# Fitting a minibinder to a phage head-to-tail stopper

The binder covered a patch of strands and loops on the head-to-tail stopper from unclassified Caudoviricetes, where leucines and isoleucines lay among serines and charged side chains. The starting design was a helical minibinder of 92 residues.

Target: MLTSTTTRERIELVPGVPQLDSYGEPTTSHIFDPSRASRITRAKLARPSSSLREVEGFTLADNEAVLIVLRRFRPEGPYRIRADGVIWEPVSDPIVRQSLASGILTAVKLQTTPARPA

Starting binder: NILIAKLYKAMDKLFNNDSDDEEYFDRLVEEILKVAEEALKHIDSKKYLKDLKFYAMAASVVTSDPEYTKKIQKILKKINKKLAEVEEEESQ

Backbone model:
């Protein structure tokens, strides 16, 4: 039986970098290179099977999740989230919640599309 | 209210912690769970119930322990039930 004390989830921010054309000019396309990923601490990925999915009022399909970060989280520009061996695309603006005291929490709905046969 | 003050103190430690010390966070989560269960007996305010829900979610983020996760899930269910009761009373 595995216990939760073995590891925390590893959740990473993969920033987008503008793709260049053959002339070295930036395009509107972005590359999401995992080698540029950085860890997001105090974060959890809430899946459809998680009781946390209900807290932000999200109804989640199997290809959806909610990223919850215990701080203000607003990446500049396009990005992806790498977690659970999967690349997730943000599909909502960050929703920032504040406690009556000093707590800050951000929720972002994420989506991934499984490969489909042609 | 002494219970609410205890809860906010524990939550302040959680949000201002600069380490990944799992044992420390598990102690905070245990403290939060004790106080939250007792506070639920006395909180009837929609505002404070939503705030308690916020704290339960935050506790769930920092713990991977399955027993704490189950306890947090039970508290969230109680909070949502109480919120539904409060909202029904507001419609009278």
């Amino acid at each position: 039986m595995l216990t939760s004390t073995t590891t925390r989830e590893r959740i990473e921010l993969v920033p987008g970098v503008p793709q260049l054309d053959s002339y070295g000019e930036p395009t509107t396309s972005h590359i999401f290179d995992p080698s540029r990923a950085s860890r997001i601490t105090r974060a959890k990925l809430a899946r459809p099977s998680s009781s946390l999915r209900e807290v932000e009022g999200f109804t989640l399909a199997d290809n959806e999740a909610v990223l919850i970060v215990l701080r203000r989280f607003r990446p500049e520009g396009p990005y992806r989230i790498r977690a659970d061996g999967v690349i997730w695309e943000p599909v909502s603006d960050p929703i920032v919640r504040q406690s009556l005291a000093s707590g800050i929490l951000t929720a972002v709905k994420l989506q991934t599309t499984p490969a489909r046969p042609a | 209210n002494i219970l609410i003050a205890k809860l906010y103190k524990a939550m302040d430690k959680l949000f201002n912690n600069d380490s990944d010390d799992e044992e420390y966070f598990d102690r905070l989560v245990e403290e939060i769970l004790k106080v939250a269960e007792e506070a639920l007996k006395h909180i009837d305010s929609k505002k404070y119930l939503k705030d308690l829900k916020f704290y339960a979610m935050a506790a769930s983020v920092v713990t991977s322990d399955p027993e704490y996760t189950k306890k947090i899930q039970k508290i969230l269910k109680k909070i949502n039930k109480k919120l539904a009761e409060v909202e029904e009373e507001e419609s009278q």

All structures and changes in binding were computed, not measured. Each variant was built from the baseline, the best design so far, and compared with it. Mutations always refer to the binder.

## 1. Y55W and V61I

All told, the Y55W/V61I variant was predicted to bind far more weakly. Both positions lay on helix 3, with Y55 against target S99 and V61 nestled among target R42, A43, K44, I68 and L70. No reliable complex emerged, so crowding by the larger side chains was only a guess.

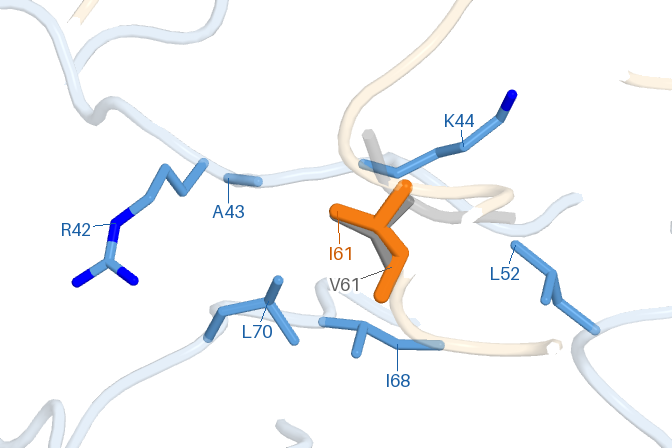
V61I near target K44, I68 and L70, with the old side chain gray, the new one orange and target residues blue. These views use one predicted model apiece and draw its polar contacts as dashes; the discussion ignores those that don't recur across predictions.

## 2. K34Q and S60Y

The predicted affinity of K34Q/S60Y came out ahead. On helix 3, Y60 kept serine's backbone hydrogen bond to target K44 and its contact with target L52, and also leaned against K44. An aromatic ring can cover lysine's hydrocarbon stem, a plausible source of the gain, since position 34 made no lasting target contact. Both mutations entered the baseline.

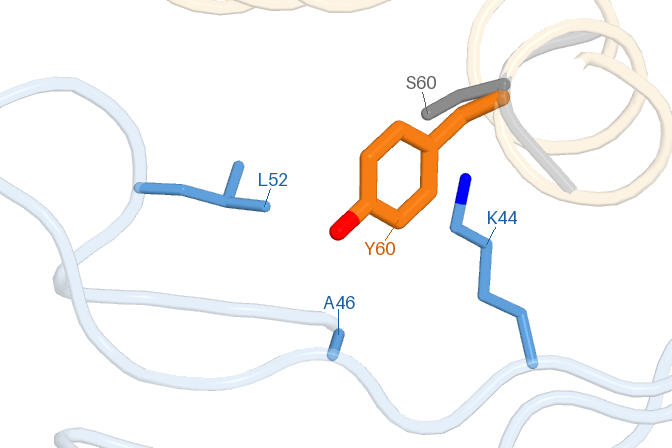
S60Y beside target K44, A46 and L52.

## 3. F54P and T69S

Introduced together, F54P and T69S were a large setback for predicted binding. F54 had lain across target R97, Q98, S99, G103, I104 and L105, while T69 only grazed target K44. The complex could not be modelled reliably. Proline removed the ring and probably distorted helix 3.

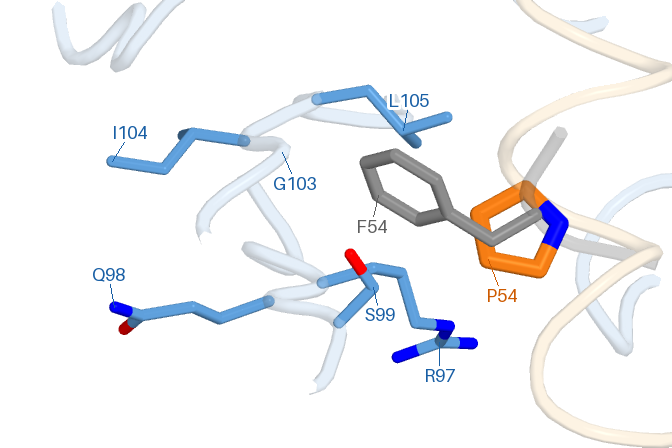
F54P with target R97 to S99 and G103 to L105.

## 4. F54W, Y55T, M57K and V61Y

The F54W/Y55T/M57K/V61Y variant was expected to bind much more weakly, and had no dependable placement. It enlarged two well-surrounded side chains and put a charge where M57 had met target V55, I68 and L105. No single mutation could be blamed.

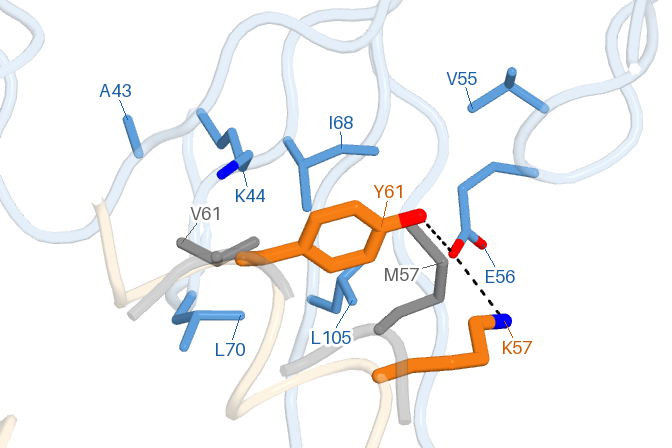
V61Y and M57K near target K44, V55, I68, L70 and L105.

## 5. F15L and F54Y

In predicted affinity, F15L/F54Y fell far behind. On helix 1, L15 still reached target L70 but lost target G103. Y54 gained a hydrogen bond to the backbone of target I104 but left target R97 and Q98. The new bond apparently could not repay the lost packing.

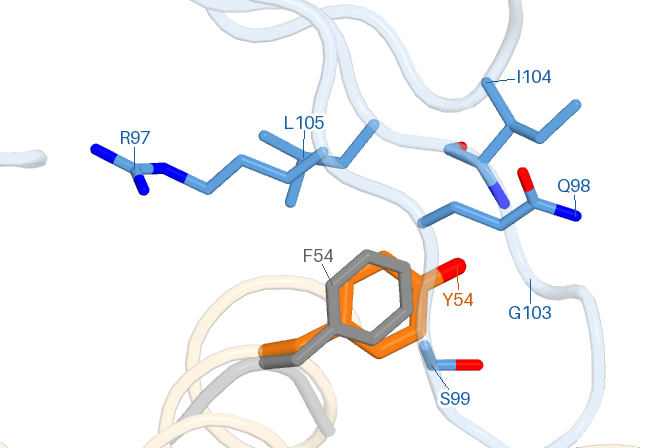
F54Y with target R97, Q98 and I104.

## 6. F25L and Y48F

F25L with Y48F was roughly neutral for predicted binding, and the baseline stayed. Position 25 skimmed target R8 and R42 either way. F48 lost tyrosine's contact with target L100, and binder D51 lost its hydrogen bond there, suggesting that these contacts were dispensable.

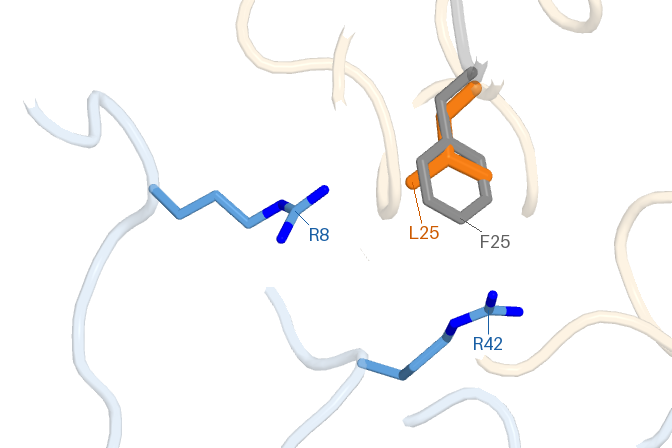
F25L near target R8 and R42.

## 7. E22N and D51E

The E22N/D51E variant bound about as well as the baseline in the prediction, and was not kept. N22 replaced a packing contact with target R8 by a hydrogen bond. The longer E51 retained the bond to the backbone of target L100 and also touched target S99. These were probably near-equivalent polar arrangements.

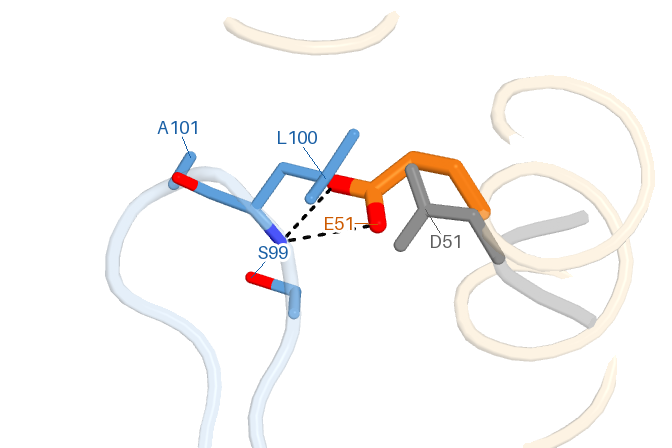
D51E beside target S99, L100 and A101.

## 8. N17S, D26E, L52I and S64A

The computed affinity of N17S/D26E/L52I/S64A came out ahead. On helix 2, E26 formed a salt bridge with target R8 that the shorter aspartate had not made, and binder Q73 gained contact with target L52. In the loops, S17 and A64 only brushed the target, while binder I52 had no stable contact. The bridge was a plausible but unisolated cause, and all four mutations were carried forward.

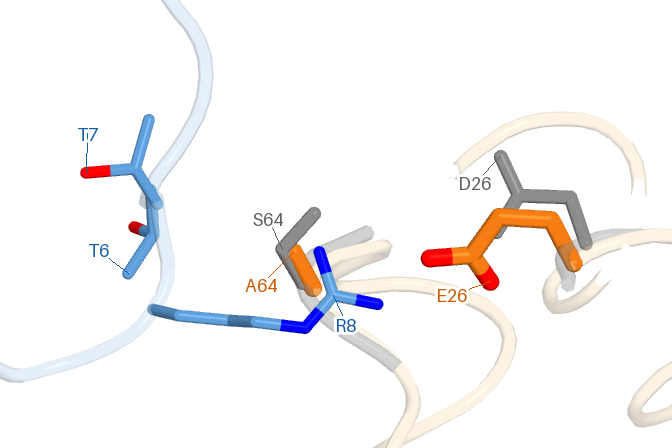
S64A and D26E near target T6, T7 and R8.

## 9. D12N and V61Y

D12N with V61Y was a severe setback for predicted binding, leaving no trustworthy complex. D12 had only skirted target S102, whereas V61 sat among target A43, K44, I68 and L70. As in variants 1 and 4, that hollow seemed too small for anything larger than valine.

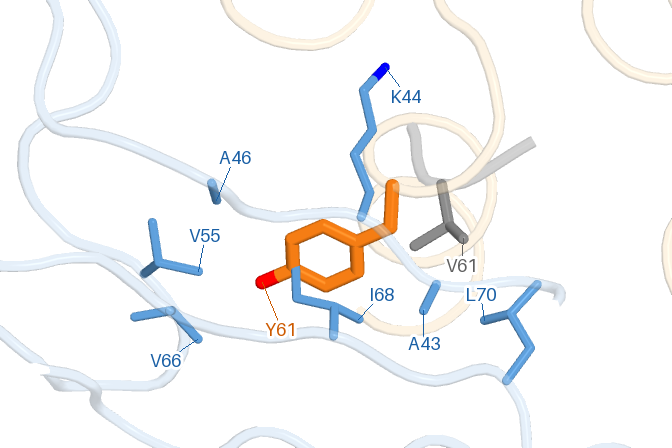
V61Y laid onto the earlier design's pose, among target A43, K44, I68 and L70.

## 10. M57E and Y60T

Overall, M57E/Y60T was predicted to bind far more weakly. E57 formed a salt bridge with target R97, but lost target I68 and lay near the like charge of target E56. T60 gave up the ring's contacts with target K44 and A46, and the backbone bonds from binder positions 60 and 63 to K44 disappeared. New hydrogen bonds elsewhere evidently did not compensate.

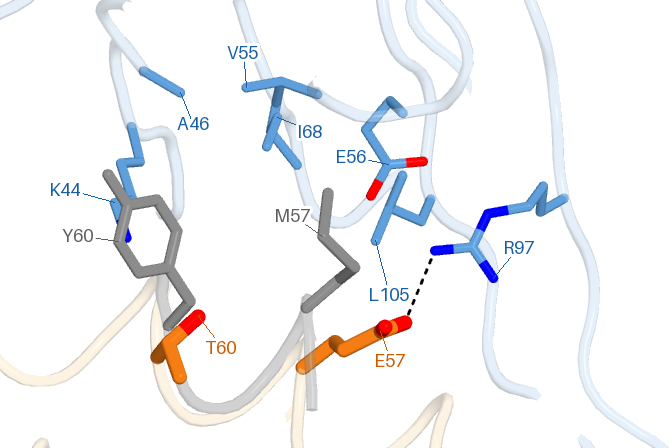
M57E and Y60T with target K44, A46, E56, I68 and R97.

## 11. F54W and L76M

The expected affinity of F54W/L76M trailed by a wide margin. W54 lost target R97, G103 and I104, and nearby binder residues let go of target L100. On helix 4, M76 lost leucine's contact with target L52. Tryptophan touched less despite its size, suggesting a poor fit.

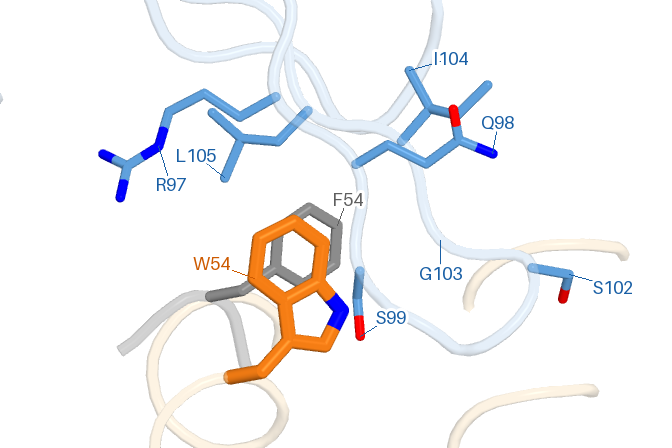
F54W with target R97, G103, I104 and L105.

## 12. Y48I and A58D

Y48I with A58D was a major setback for modelled binding, and gave no credible complex. Y48's contact with target L100 had looked expendable in variant 6. Suspicion therefore fell on D58, which put a charge where alanine had met the nonpolar target L70.

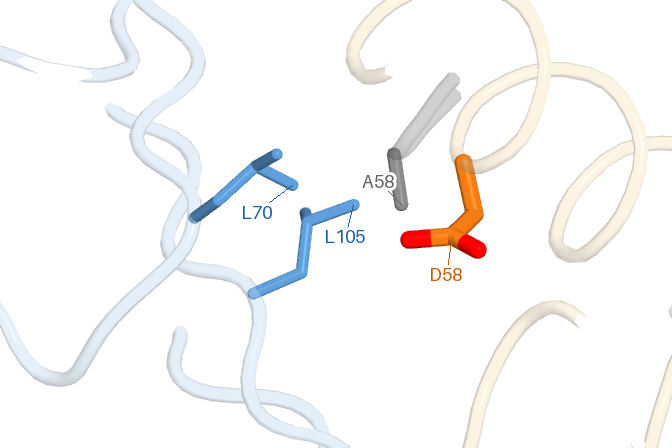
A58D near target L70 and L105.

## 13. F15Q and M57L

The F15Q/M57L variant was predicted to bind more weakly. Q15 stayed against target G103 and I104, but traded packing against target L70 for hydrogen bonds to the backbones of L70 and I104. L57 shifted from target E56 and I68 to L105, and binder Y48 and D51 left target L100. The polar bonds may have partly replaced the ring.

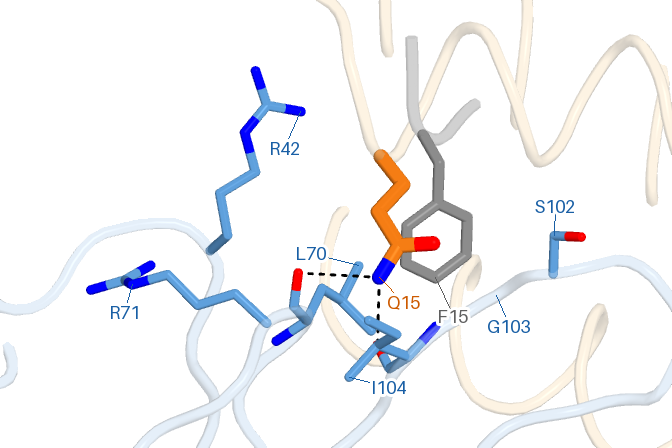
F15Q with target L70, G103 and I104.

## 14. F15Y and A58E

For F15Y/A58E, computed affinity came out far behind. Y15 kept target L70 and G103 and hydrogen-bonded to the backbone of target I104. E58 still touched L70, while binder Y48 and D51 again left target L100. As with D58, burying an acid was a likely cost.

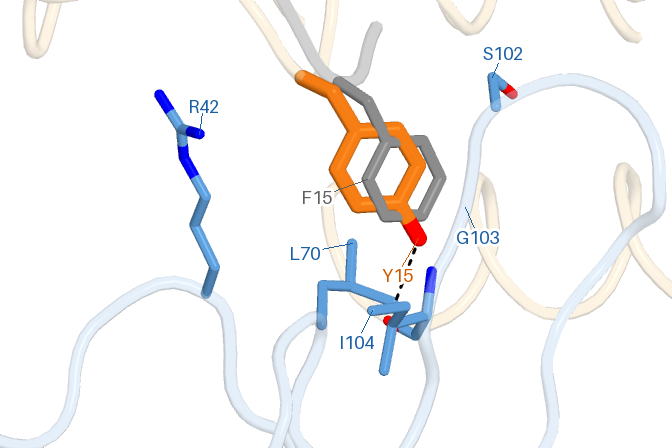
F15Y with target L70, S102, G103 and I104.

## 15. F15A and Y60L

F15A with Y60L set predicted binding back sharply. A15 gained a backbone bond to target R42 but lost target L70, G103 and I104. L60 kept its backbone bond to target K44, yet exchanged packing against K44 and A46 for target L52. Losing both rings probably left too little surface covered.

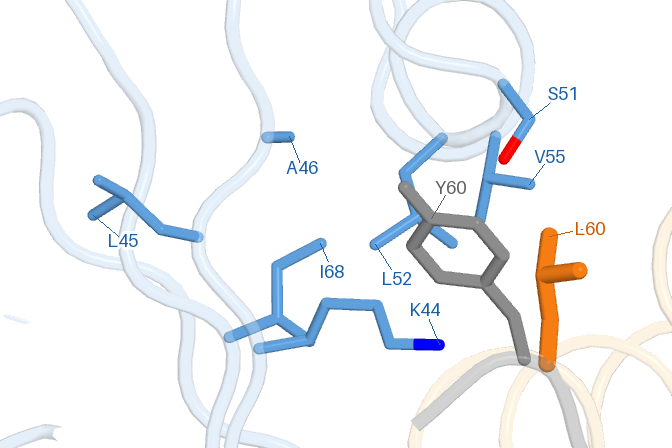
Y60L near target K44, A46 and L52.

## 16. L14Q, D51E, F54N and V62I

The L14Q/D51E/F54N/V62I variant was expected to bind far more weakly. N54 replaced the ring's broad contact with a hydrogen bond to target S99. Q14 lost the backbone bond to target R42 and E51 loosened from target L100, while I62 kept its backbone bond to target R8. D51E had been tolerated in variant 7, and the missing ring seemed the likeliest cause.

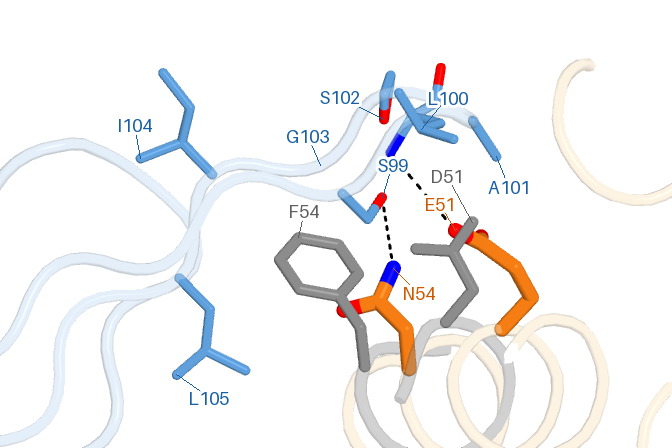
F54N and D51E near target S99, L100 and L105.

## 17. L76F and N80P

The predicted affinity of L76F/N80P came out about even, so the baseline stayed. F76 spread from target L52 onto S51 and V55, while P80 only grazed target E54 and V55. Proline's strain on helix 4 may have offset the extra packing, or neither mattered much.

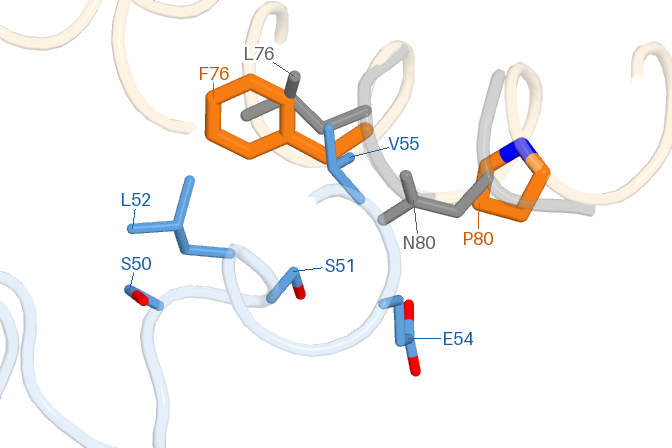
L76F and N80P beside target S51, L52, E54 and V55.

## 18. A5P and Y55V

A5P with Y55V was an improvement for predicted binding. Position 5 had no lasting target contact, and V55 gave up target S99. Elsewhere, binder M11 gained target A101 and binder V61 a backbone bond to target R8, while binder E22 lost a salt bridge to R8 and binder K47 and Y48 left target L100. The binder may have settled differently, though the cause was unclear. Both mutations were kept.

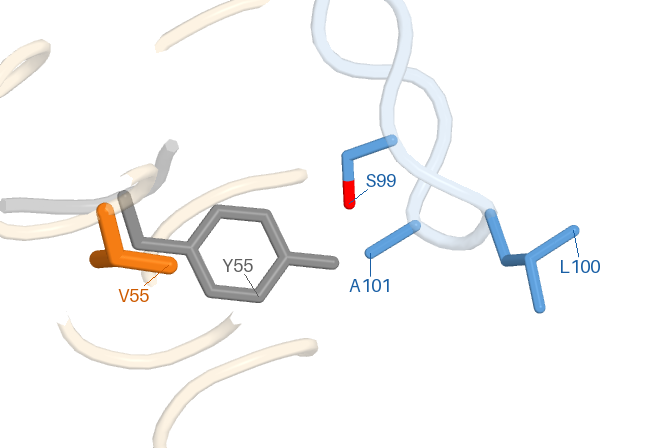
Y55V near target S99, L100 and A101.

## 19. L14V and K53R

All told, L14V/K53R was predicted to bind more strongly, and became the baseline. V14 preserved the backbone bond to target R42, position 53 made no persistent contact, and binder Y8 and M11 left target A101. The contacts did not explain the gain.

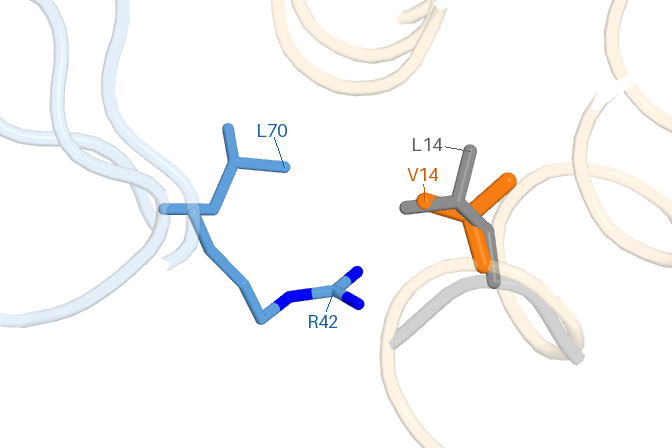
L14V near target R42 and L70.

## The resulting design

Variant 19 was the overall best, with a confidently modelled interface and predicted binding far above the start. It carried A5P, L14V, N17S, D26E, K34Q, L52I, K53R, Y55V, S60Y and S64A.

Final binder: NILIPKLYKAMDKVFNSDSDDEEYFERLVEEILQVAEEALKHIDSKKYLKDIRFVAMAAYVVTADPEYTKKIQKILKKINKKLAEVEEEESQ

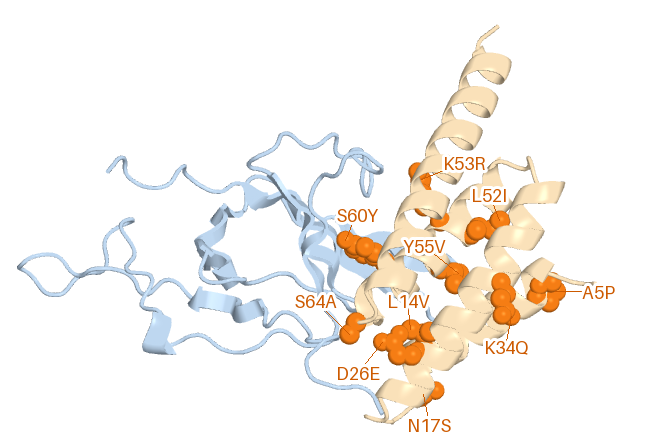
The whole final complex, with the target pale blue, the binder pale orange and side chains that differ from the start as orange spheres.

## What the target wants

The predictions favored a closely fitted nonpolar core, although mutations were always combined and individual roles remained inferences. On the binder, that meant phenylalanine at 54 across target R97 to S99 and G103 to L105, and at 15 over target L70, G103 and I104. It also meant flexible methionine at 57 against target I68 and L105, small alanine at 58 against target L70, and compact valine at 61 between target K44, I68 and L70.

At the edge, they favored tyrosine at 60 along target K44 and A46, with backbone hydrogen bonds to target R8, R42 and K44. Acidic E26 near target R8 accompanied a gain, though its salt bridge was absent from the final model. Binder positions 48, 51, 55 and 76 allowed some variation.

The predictions disfavored charges at 57 or 58, extra bulk at 61, and replacing the rings at 15, 54 or 60, even in exchange for new hydrogen bonds.